How do you grip a pair of helices crowded with charged side chains? This site, on a transcriptional regulator protein from the Bacteroidota/Chlorobiota group, mixes many arginines with several acidic residues and offers little nonpolar surface. A binder must compete with water for these groups, and a charge that attracts one may repel its neighbour.

The target sequence: MVGMQTSSSSPTESDTTANQILDVAEAHIQRRGYNAVSYGDLADELDLTTTAIHYHFPAKADLGQALVRRYRRQSSQTRAALVDQHEALRERLVQYVELFSGILEDGGLCLCGILAADAETLPDKVQRETQRFFAEQEDWLTTIIGADSSGGAGLQGCPSPRDTARVLLAAVEGAMLTTPHRDPETYTDTLRRLIDSIVT

The starting design, an 82-residue minibinder: NDEVEKKIDKIFDLKDEILDIMADDDDDDSDEKKKKKIKKISDDIEKIVEKIIKDFPELSGMVDNLLSEFKKFVKKVLKKLQ

This is the structural model for those sequences.
């Protein structure tokens, strides 16, 4: 058990509180958007003072930045694991789409999709983080589509892997909003048809 | 594992530092100075990745993929500073 006694397996109380605040804030964003987030409401739900919220996140923009950075990091790690676990492009794209199906199963939407709808009213640092998320998704998709060993992956009308990546990313985000009843199976079917067109 | 999570968090902190260097309108550092800072940060990330692989070889595939994505990002950023 000595190897399990490293501090790496036991998060501090401060780290735990910060993540609890972020979790509740994300749930509020899911229901009402970023602008409706209130430190008073977060404090009440967590049985904390607003002073305790401000200790972790001095301004609401700091909260938004931290939340999107956490989402970006989790997304990057998941994509890196996905590439390690799957060699074929088709399976990589299917598993990528399944991440968003999982969000729908949990009753949510892509955090950065929600924030993008409010872009004009977001603090600059939150808007910048949201754009970094989409840039990272597009760059990653461009890379895996462009690295396809068959050389045939793509869409008619899309002369480059980046064009195909942009279409796929738009479809992933758009289908989360437009799929009837946000049904995860219907969402997945829609995106698998697009994947079938990409990987013929 | 908390130790691995902290190291991965550090990698992303360092990546975000590069992004902040590129976005800071008030920074009067020359492009050459920015390049040196970014190359130093890139070296630090590589050392962290090497440490993770050495201590946790079962994670080498995933962590190598993170590093590959990061190296492409750095290449793009350094190209903008030329």
């Amino acid at each position: 058990m000595v190897g399990m006694q490293t501090s790496s397996s036991s998060p501090t109380e401060s780290d735990t509180t910060a993540n609890q605040i972020l979790d509740v804030a994300e749930a509020h964003i899911q229901r009402r958007g970023y602008n409706a987030v209130s430190y008073g409401d977060l404090a009440d739900e967590l049985d904390l003072t607003t002073t305790a919220i401000h200790y972790h996140f001095p301004a609401k923009a700091d909260l938004g930045q931290a939340l999107v950075r956490r989402y970006r990091r989790q997304s990057s790690q998941t994509r890196a694991a996905l590439v390690d676990q799957h060699e074929a492009l088709r399976e990589r794209l299917v598993q990528y789409v399944e991440l968003f199906s999982g969000i729908l199963e949990d009753g949510g939407l892509c955090l950065c999709g929600i924030l993008a709808a409010d872009a004009e009213t977001l603090p600059d640092k939150v808007q910048r983080e949201t754009q970094r998320f989409f840039a990272e998704q597009e760059d990653w998709l461009t890379t895996i589509i462009g690295a396809d060993s068959s050389g045939g992956a793509g869409l008619q009308g899309c002369p480059s892997p980046r064009d195909t990546a942009r279409v796929l990313l738009a479809a992933v985000e758009g289908a989360m909003l437009t799929t009837p009843h946000r049904d995860p199976e219907t969402y997945t079917d829609t995106l698998r048809r697009l994947i079938d067109s990409i990987v013929t | 594992n908390d130790e691995v999570e902290k190291k991965i968090d550090k990698i992303f902190d360092l990546k975000d530092e590069i992004l902040d260097i590129m976005a800071d309108d008030d920074d009067d550092d020359s492009d050459e100075k920015k390049k040196k800072k970014i190359k130093k940060i890139s070296d630090d990330i590589e050392k962290i990745v090497e440490k993770i692989i050495k201590d946790f070889p079962e994670l080498s595939g995933m962590v190598d993929n993170l590093l590959s994505e990061f190296k492409k990002f750095v290449k793009k950023v350094l190209k903008k500073l030329q």

Every structure and binding outcome described here is computed rather than measured. The binder meets the target with its first and third helices. Each step makes substitutions in the baseline, the best design so far, and is judged against it.

## Step 1: Position 16

Glutamine in place of the binder's Asp16 seems to hurt predicted binding badly. On helix 1, the aspartate forms salt bridges with target Arg69, Arg72 and Arg73. Glutamine still rests against Arg69 and hydrogen-bonds to Arg72, but a neutral amide cannot form salt bridges. That loss probably outweighs any relief of repulsion from target Glu129, and Asp16 stays.

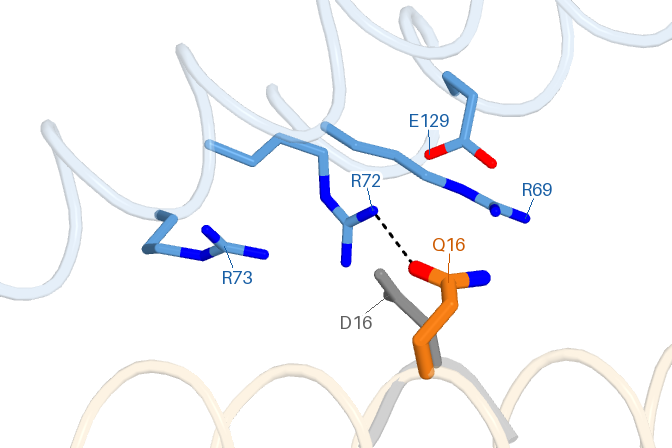
Glutamine (orange) in place of Asp16 (gray), with target Arg69, Arg72, Arg73 and Glu129 (blue). In every panel, a dashed line is a polar contact in that particular model; the text follows the consensus of the predictions, so the two can differ.

## Step 2: Positions 2 and 12

The binder takes glutamate in place of Asp2 and isoleucine in place of Phe12. In a word, the prediction is worse, and by far. Both sit on helix 1, Asp2 against target Ser10 and Phe12 across target Arg73, Ser76 and Gln77. The variant cannot be placed reliably and is dropped. Losing the broad ring is a plausible cause, though neither substitution is tested alone.

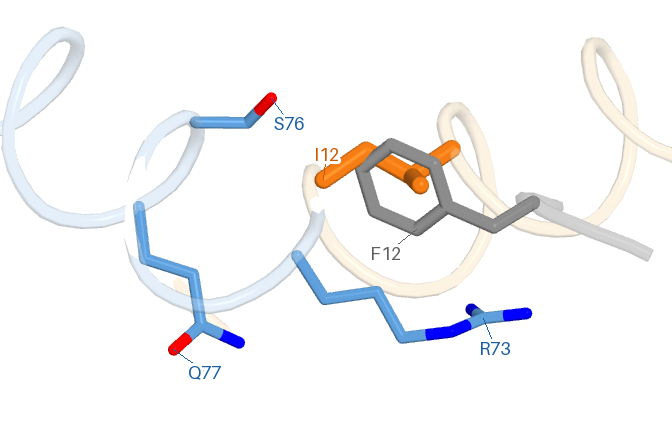
Isoleucine in place of Phe12, with target Arg73, Ser76 and Gln77.

## Step 3: Positions 13, 20 and 23

Glutamate in place of Asp13, tryptophan in place of Asp20 and glycine in place of Ala23, all on binder helix 1, bring a steep decline in predicted affinity. In the baseline, Asp13 pairs with target Arg73, and Asp20 with target Arg69 and Arg132, while Ala23 makes only glancing contact. No trustworthy complex emerges. Tryptophan removes a charge and glycine tends to loosen helices, so either could contribute.

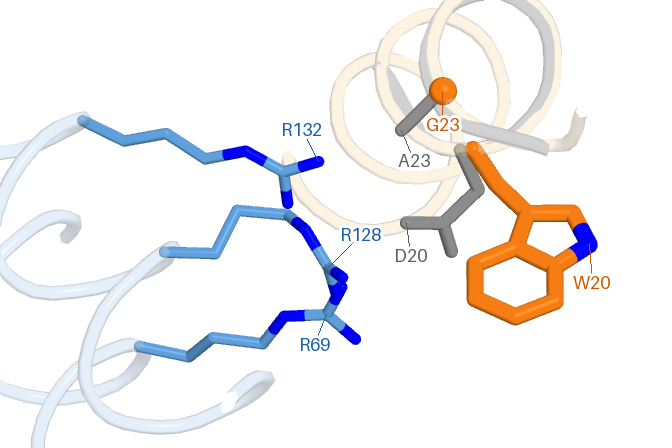
Tryptophan in place of Asp20 and glycine in place of Ala23, overlaid on the baseline pose with target Arg69, Arg128 and Arg132.

## Step 4: Positions 1, 2 and 63

Aspartate in place of Asn1, lysine in place of Asp2 and isoleucine in place of Val63 seem not to matter for predicted binding. Binder positions 1 and 63 have no lasting target contact before or after. Lys2 keeps the contact with target Ser10 and adds Ser9, so this edge appears to tolerate a charge reversal. The starting design remains the baseline.

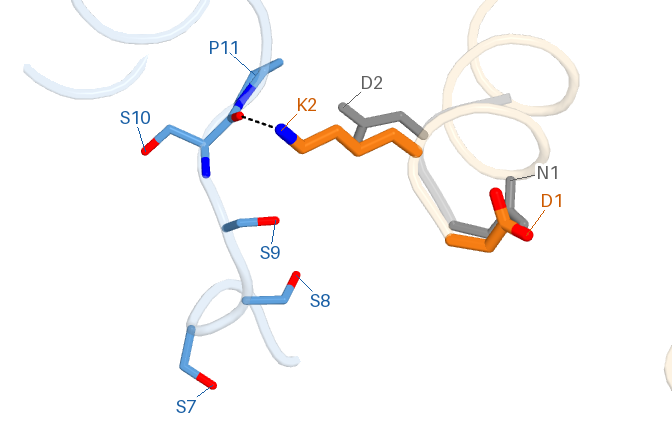
Lysine in place of Asp2 and aspartate in place of Asn1, with target Ser7 through Pro11.

## Step 5: Positions 3, 12 and 20

Binder helix 1 receives tryptophan in place of Glu3, histidine in place of Phe12 and asparagine in place of Asp20. The computed verdict, in short, is far worse. Glu3 has no steady partner to lose, but histidine makes the packing ring more polar, and asparagine removes the charge facing target Arg69 and Arg132. With no dependable pose, these remain possible explanations.

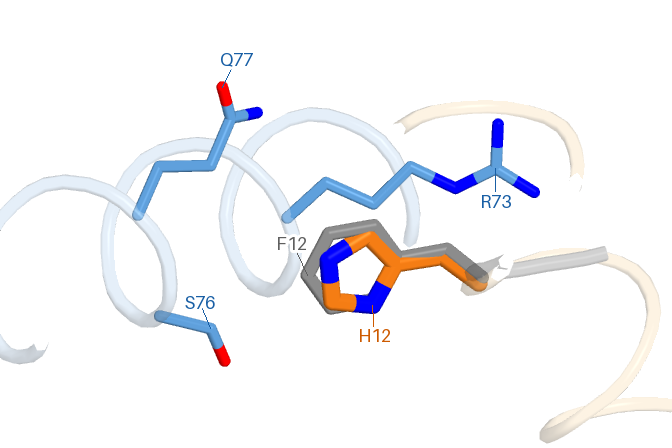
Histidine in place of Phe12, overlaid on the baseline pose with target Arg73, Ser76 and Gln77.

## Step 6: Positions 12 and 16

With tryptophan in place of the binder's Phe12 and tyrosine in place of its Asp16, expected affinity falls far below the baseline. The model finds no convincing arrangement. Tyrosine cannot replace aspartate's salt bridges to the target's arginines, and two bulky rings a helical turn apart may also crowd the interface.

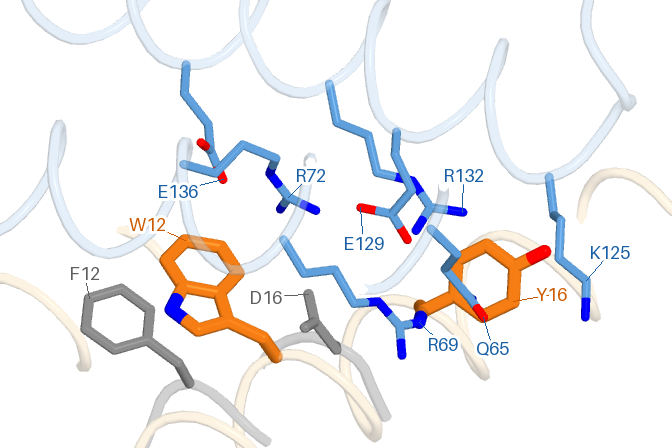
Tyrosine in place of Asp16 and tryptophan in place of Phe12, with target residues including Arg69, Arg72, Glu129 and Arg132.

## Step 7: Position 72

Arginine in place of the binder's Lys72 seems to help predicted binding. Both side chains reach from helix 3 to lie against target Thr143. Arginine's flat guanidinium group offers more surface and more hydrogen-bond donors, but the contacts do not explain the gain: the only new feature is a like-charge approach between binder Asp20 and target Glu129. The substitution enters the baseline.

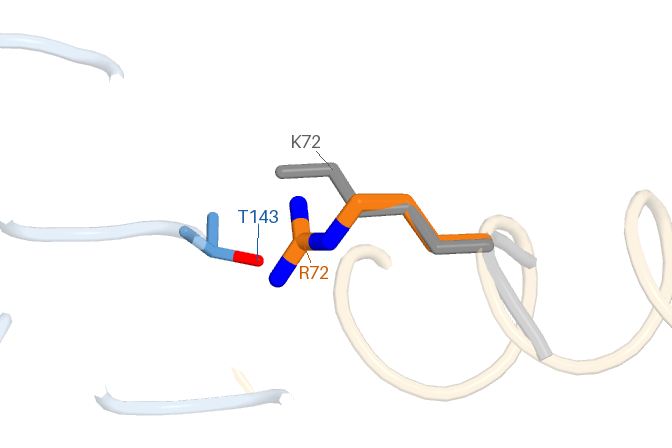
Arginine in place of Lys72, with target Thr143.

## Step 8: Position 19

For arginine in place of the binder's Leu19, the prediction comes down to two words: much worse. The leucine, on helix 1, leans on target Arg132 and hydrogen-bonds to it through its own backbone. Arginine gains a salt bridge to target Glu136, but loses that hydrogen bond and brings positive charge near target Arg72 and Arg132. Binder Asp16 also loses its bridge to target Arg73. In these surroundings, the new pair apparently costs more than it returns.

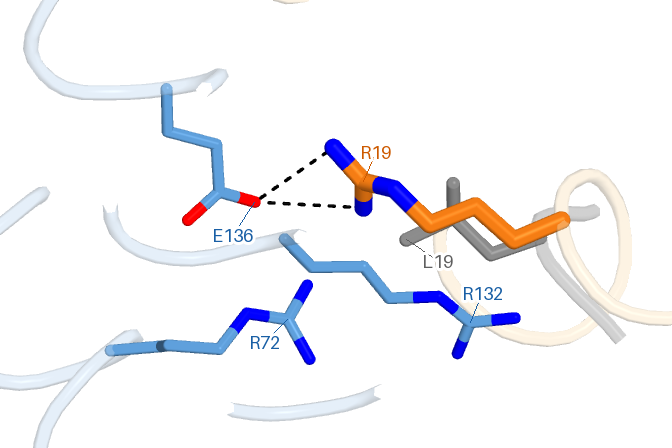
Arginine in place of Leu19, with target Arg72, Arg132 and Glu136.

## Step 9: Positions 2, 13 and 62

Leucine in place of Asp2, serine in place of Asp13 and phenylalanine in place of Met62 give a decline in modelled affinity. The binder docks differently. Its Met62, on helix 3, covers target Ala80 and Ala81, whereas Phe62 meets target Thr142, Gly146, Ala147 and Pro161. Ser13 loses the bridge to target Arg73, and Leu2 only brushes the target. New contacts, then, can signal a displaced binder. The baseline stands.

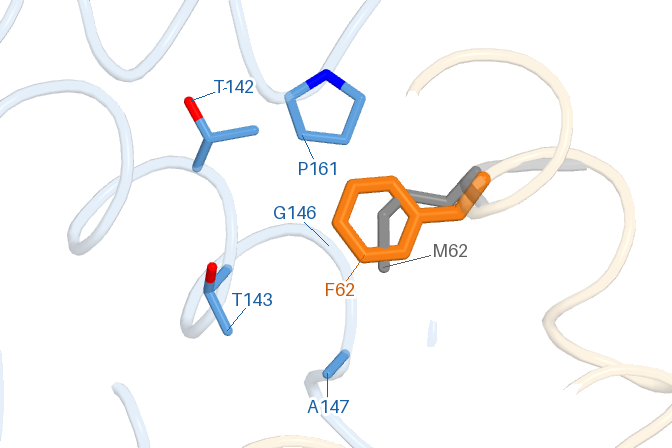
Phenylalanine in place of Met62, with the old binder overlaid on the new pose beside target Thr142, Thr143, Gly146, Ala147 and Pro161.

## Step 10: Positions 12 and 69

Serine in place of the binder's Phe12 and aspartate in place of its Glu69 look very harmful to predicted binding. The variant's placement is uncertain. Serine has little of the ring's packing surface, and aspartate may be too short to reach target Arg79, which Glu69 pairs with from helix 3. Both contact helices may therefore lose grip.

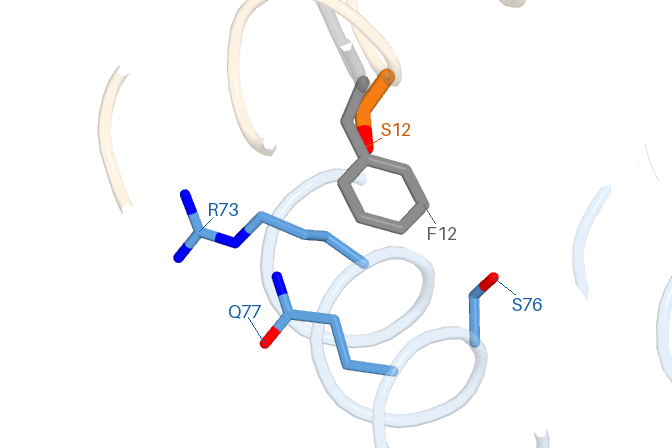
Serine in place of Phe12, with target Arg73, Ser76 and Gln77.

## Step 11: Positions 9 and 23

Binder helix 1 takes asparagine in place of Asp9 and aspartate in place of Ala23. In a word, the prediction is better. Position 9 only grazes target Arg73 either way. Asp23 keeps alanine's packing against target Arg128 and adds salt bridges to it and to Arg132, while binder Leu66 picks up contact with target Gln77. The longer acidic stripe is a plausible reason, although the substitutions are not separated. Both carry forward.

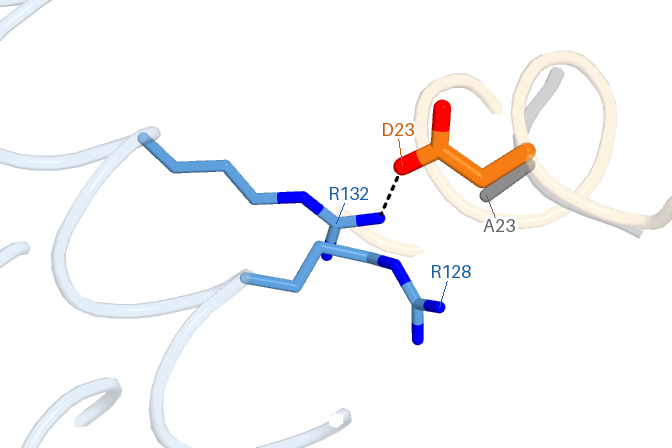
Aspartate in place of Ala23, with target Arg128 and Arg132.

## Step 12: Positions 19, 62 and 66

Tyrosine in place of Leu19, isoleucine in place of Met62 and arginine in place of Leu66 produce a large drop in computed affinity. The binder shifts, and its positions 62 and 66 give up their packing around target Ala80. Tyr19 still touches target Arg132 but lacks the backbone hydrogen bond, and binder Asp20 loses its bridge to that arginine. The damage spans both helices and cannot be assigned to one substitution.

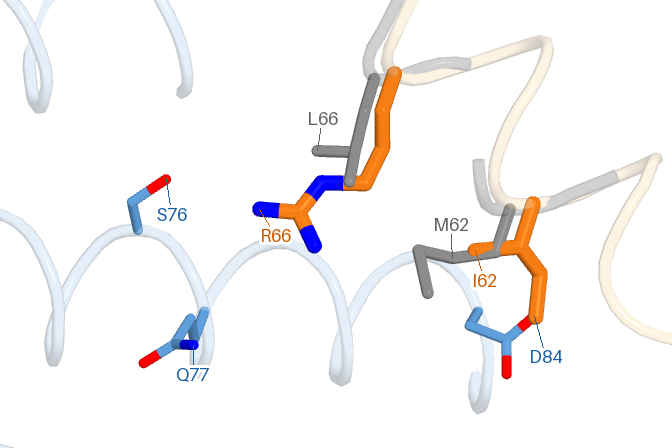
Isoleucine in place of Met62 and arginine in place of Leu66, with the old binder overlaid on the new pose beside target Ser76, Gln77 and Asp84.

## Step 13: Positions 19 and 33

Arginine in place of the binder's Leu19, with glutamine in place of its Lys33, seems to hurt predicted binding greatly. Position 33, on helix 2, has no steady target contact in either form. Arg19 again pairs with target Glu136 while sitting near target Arg72 and Arg132, and the backbone hydrogen bond and the bridge from binder Asp16 to target Arg73 disappear.

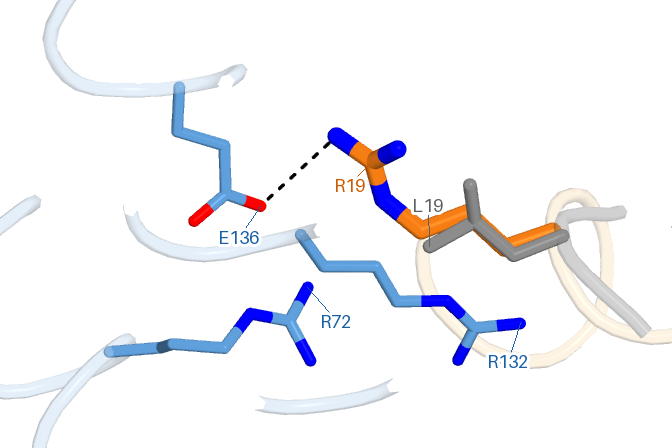
Arginine in place of Leu19, beside target Arg72, Arg132 and Glu136.

## Step 14: Position 19

Arginine in place of Leu19 is now the only change to the binder. Put briefly, the prediction is far worse. The gains and losses in contacts match step 13, so the glutamine is not needed to explain that result. Nor does the nearby negative charge of binder Asp23 appear enough to compensate.

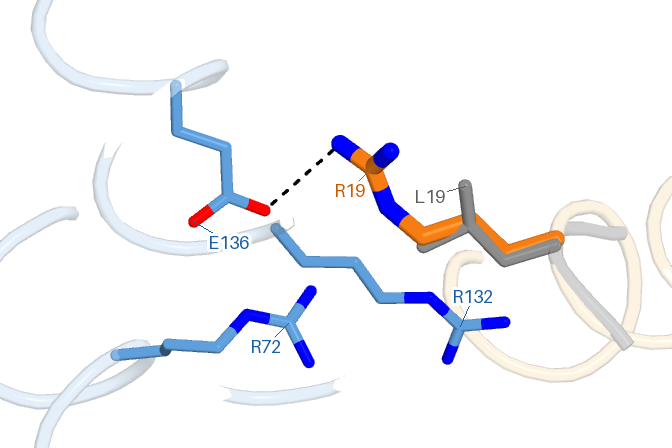
Arginine in place of Leu19, shown with target Arg72, Arg132 and Glu136.

## Step 15: Positions 19 and 66

Arginine in place of the binder's Leu19 and isoleucine in place of its Leu66 mark a sharp decline in expected affinity. Arg19 has the same mixed charge contacts and lacks the backbone hydrogen bond, though binder Asp16 keeps its bridges. Leu66 spans target Ser76, Gln77 and Ala80, while isoleucine, which branches closer to the backbone, retains only Ala80. Shape may matter here as well as hydrophobicity.

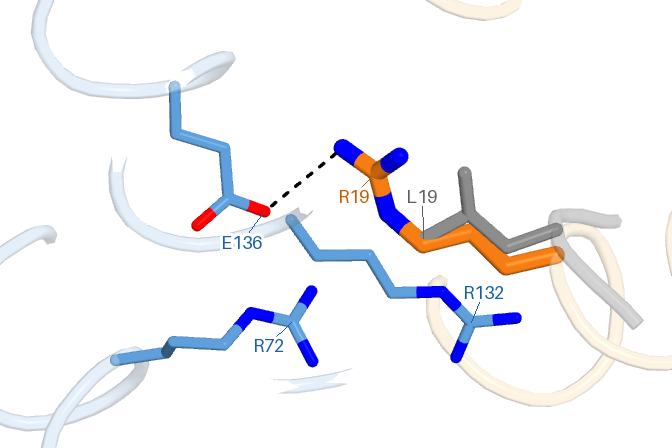
Arginine in place of Leu19, near target Arg72, Arg132 and Glu136.

## Step 16: Positions 5, 61 and 62

Histidine in place of Glu5, threonine in place of Gly61 and tryptophan in place of Met62 appear to weaken modelled binding severely. Binder His5 skims target Ser9, and Thr61 settles against target Asp84. Trp62 keeps methionine's contacts with target Ala80 and Ala81, and adds packing against Gln77 and a hydrogen bond to its backbone. These richer contacts do not explain the loss, and the baseline stays.

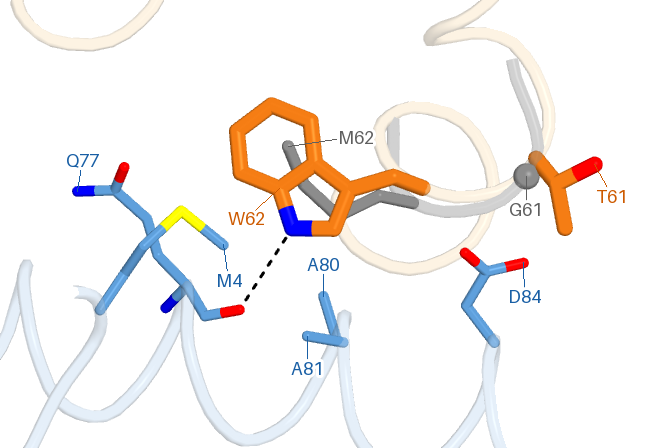
Tryptophan in place of Met62 and threonine in place of Gly61, with target Met4, Gln77, Ala80, Ala81 and Asp84.

## Step 17: Positions 15, 19 and 77

The binder takes tyrosine in place of Lys15, arginine in place of Leu19 and serine in place of Val77. The one-word prediction is better, and all three carry forward. Lys15, a turn from position 19, pairs with target Glu136 and sits near target Arg72, whereas tyrosine hardly touches either. Arg19 takes over the Glu136 bridge. It is still near target Arg72, but now keeps the backbone hydrogen bond to target Arg132 without a close approach of their charges.

A reasonable inference is that binder Lys15 and Arg19 together put too much positive charge around one glutamate, and removing the lysine relieves this. Binder position 77 has no steady target contact before or after, but an indirect contribution cannot be excluded.

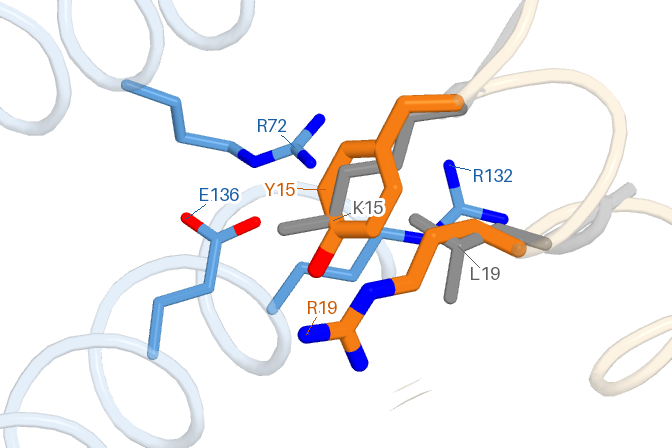
Arginine in place of Leu19 and tyrosine in place of Lys15, with target Arg72, Arg132 and Glu136.

## Step 18: Position 66

Serine in place of the binder's Leu66 sends predicted affinity far below the baseline. Leucine covers target Ser76, Gln77 and Ala80, while the small, polar serine scarcely reaches Ala80. Because this substitution comes alone, it is good evidence that nonpolar packing here supports the modelled interface. Leu66 stays.

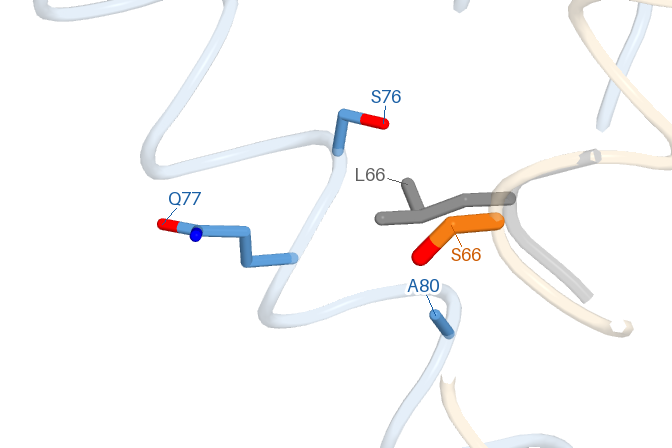
Serine in place of Leu66, with target Ser76, Gln77 and Ala80.

## What the predictions favor

The best design comes from step 17, with a confidently modelled interface and far better predicted binding than the start. It carries Asn9, Tyr15, Arg19, Asp23, Arg72 and Ser77.

Its sequence: NDEVEKKINKIFDLYDEIRDIMDDDDDDDSDEKKKKKIKKISDDIEKIVEKIIKDFPELSGMVDNLLSEFKRFVKKSLKKLQ

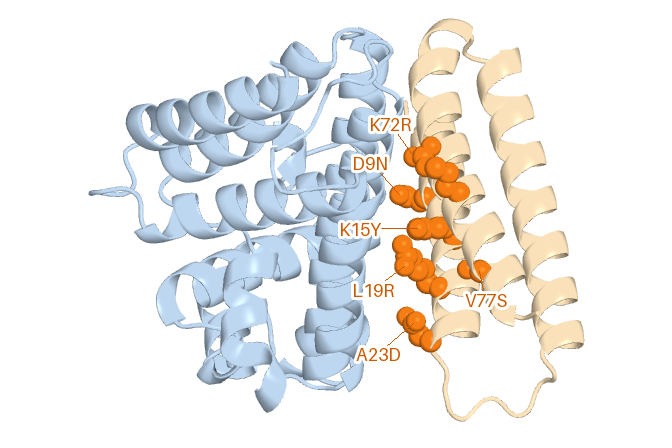
The final complex, with the target pale blue, the binder pale orange and side chains that differ from the start as orange spheres.

The predictions favor an acidic stripe on binder helix 1: aspartates at 13, 16, 20 and 23, facing target Arg69, Arg72, Arg73, Arg128 and Arg132. Asp16 has the most direct support. They also favor nonpolar packing along the target helix from Arg73 to Ala81, supplied by the binder's Ile8, aromatic Phe12, flexible Met62 and Leu66.

Polar contacts complete helix 3. Binder Asn65 hydrogen-bonds to the backbone of target Ala80, binder Glu69 and Lys76 pair with target Arg79 and Asp139, and arginine is preferred to lysine at binder position 72, against target Thr143.

Target Glu136 appears to want a single positive partner, best supplied here by binder Arg19 alongside Tyr15. The predictions argue against combining Arg19 with Lys15, neutralizing Asp16 or shrinking Leu66. They also suggest keeping Phe12 and Met62, since every variant replacing either fares worse, though always in company with other substitutions.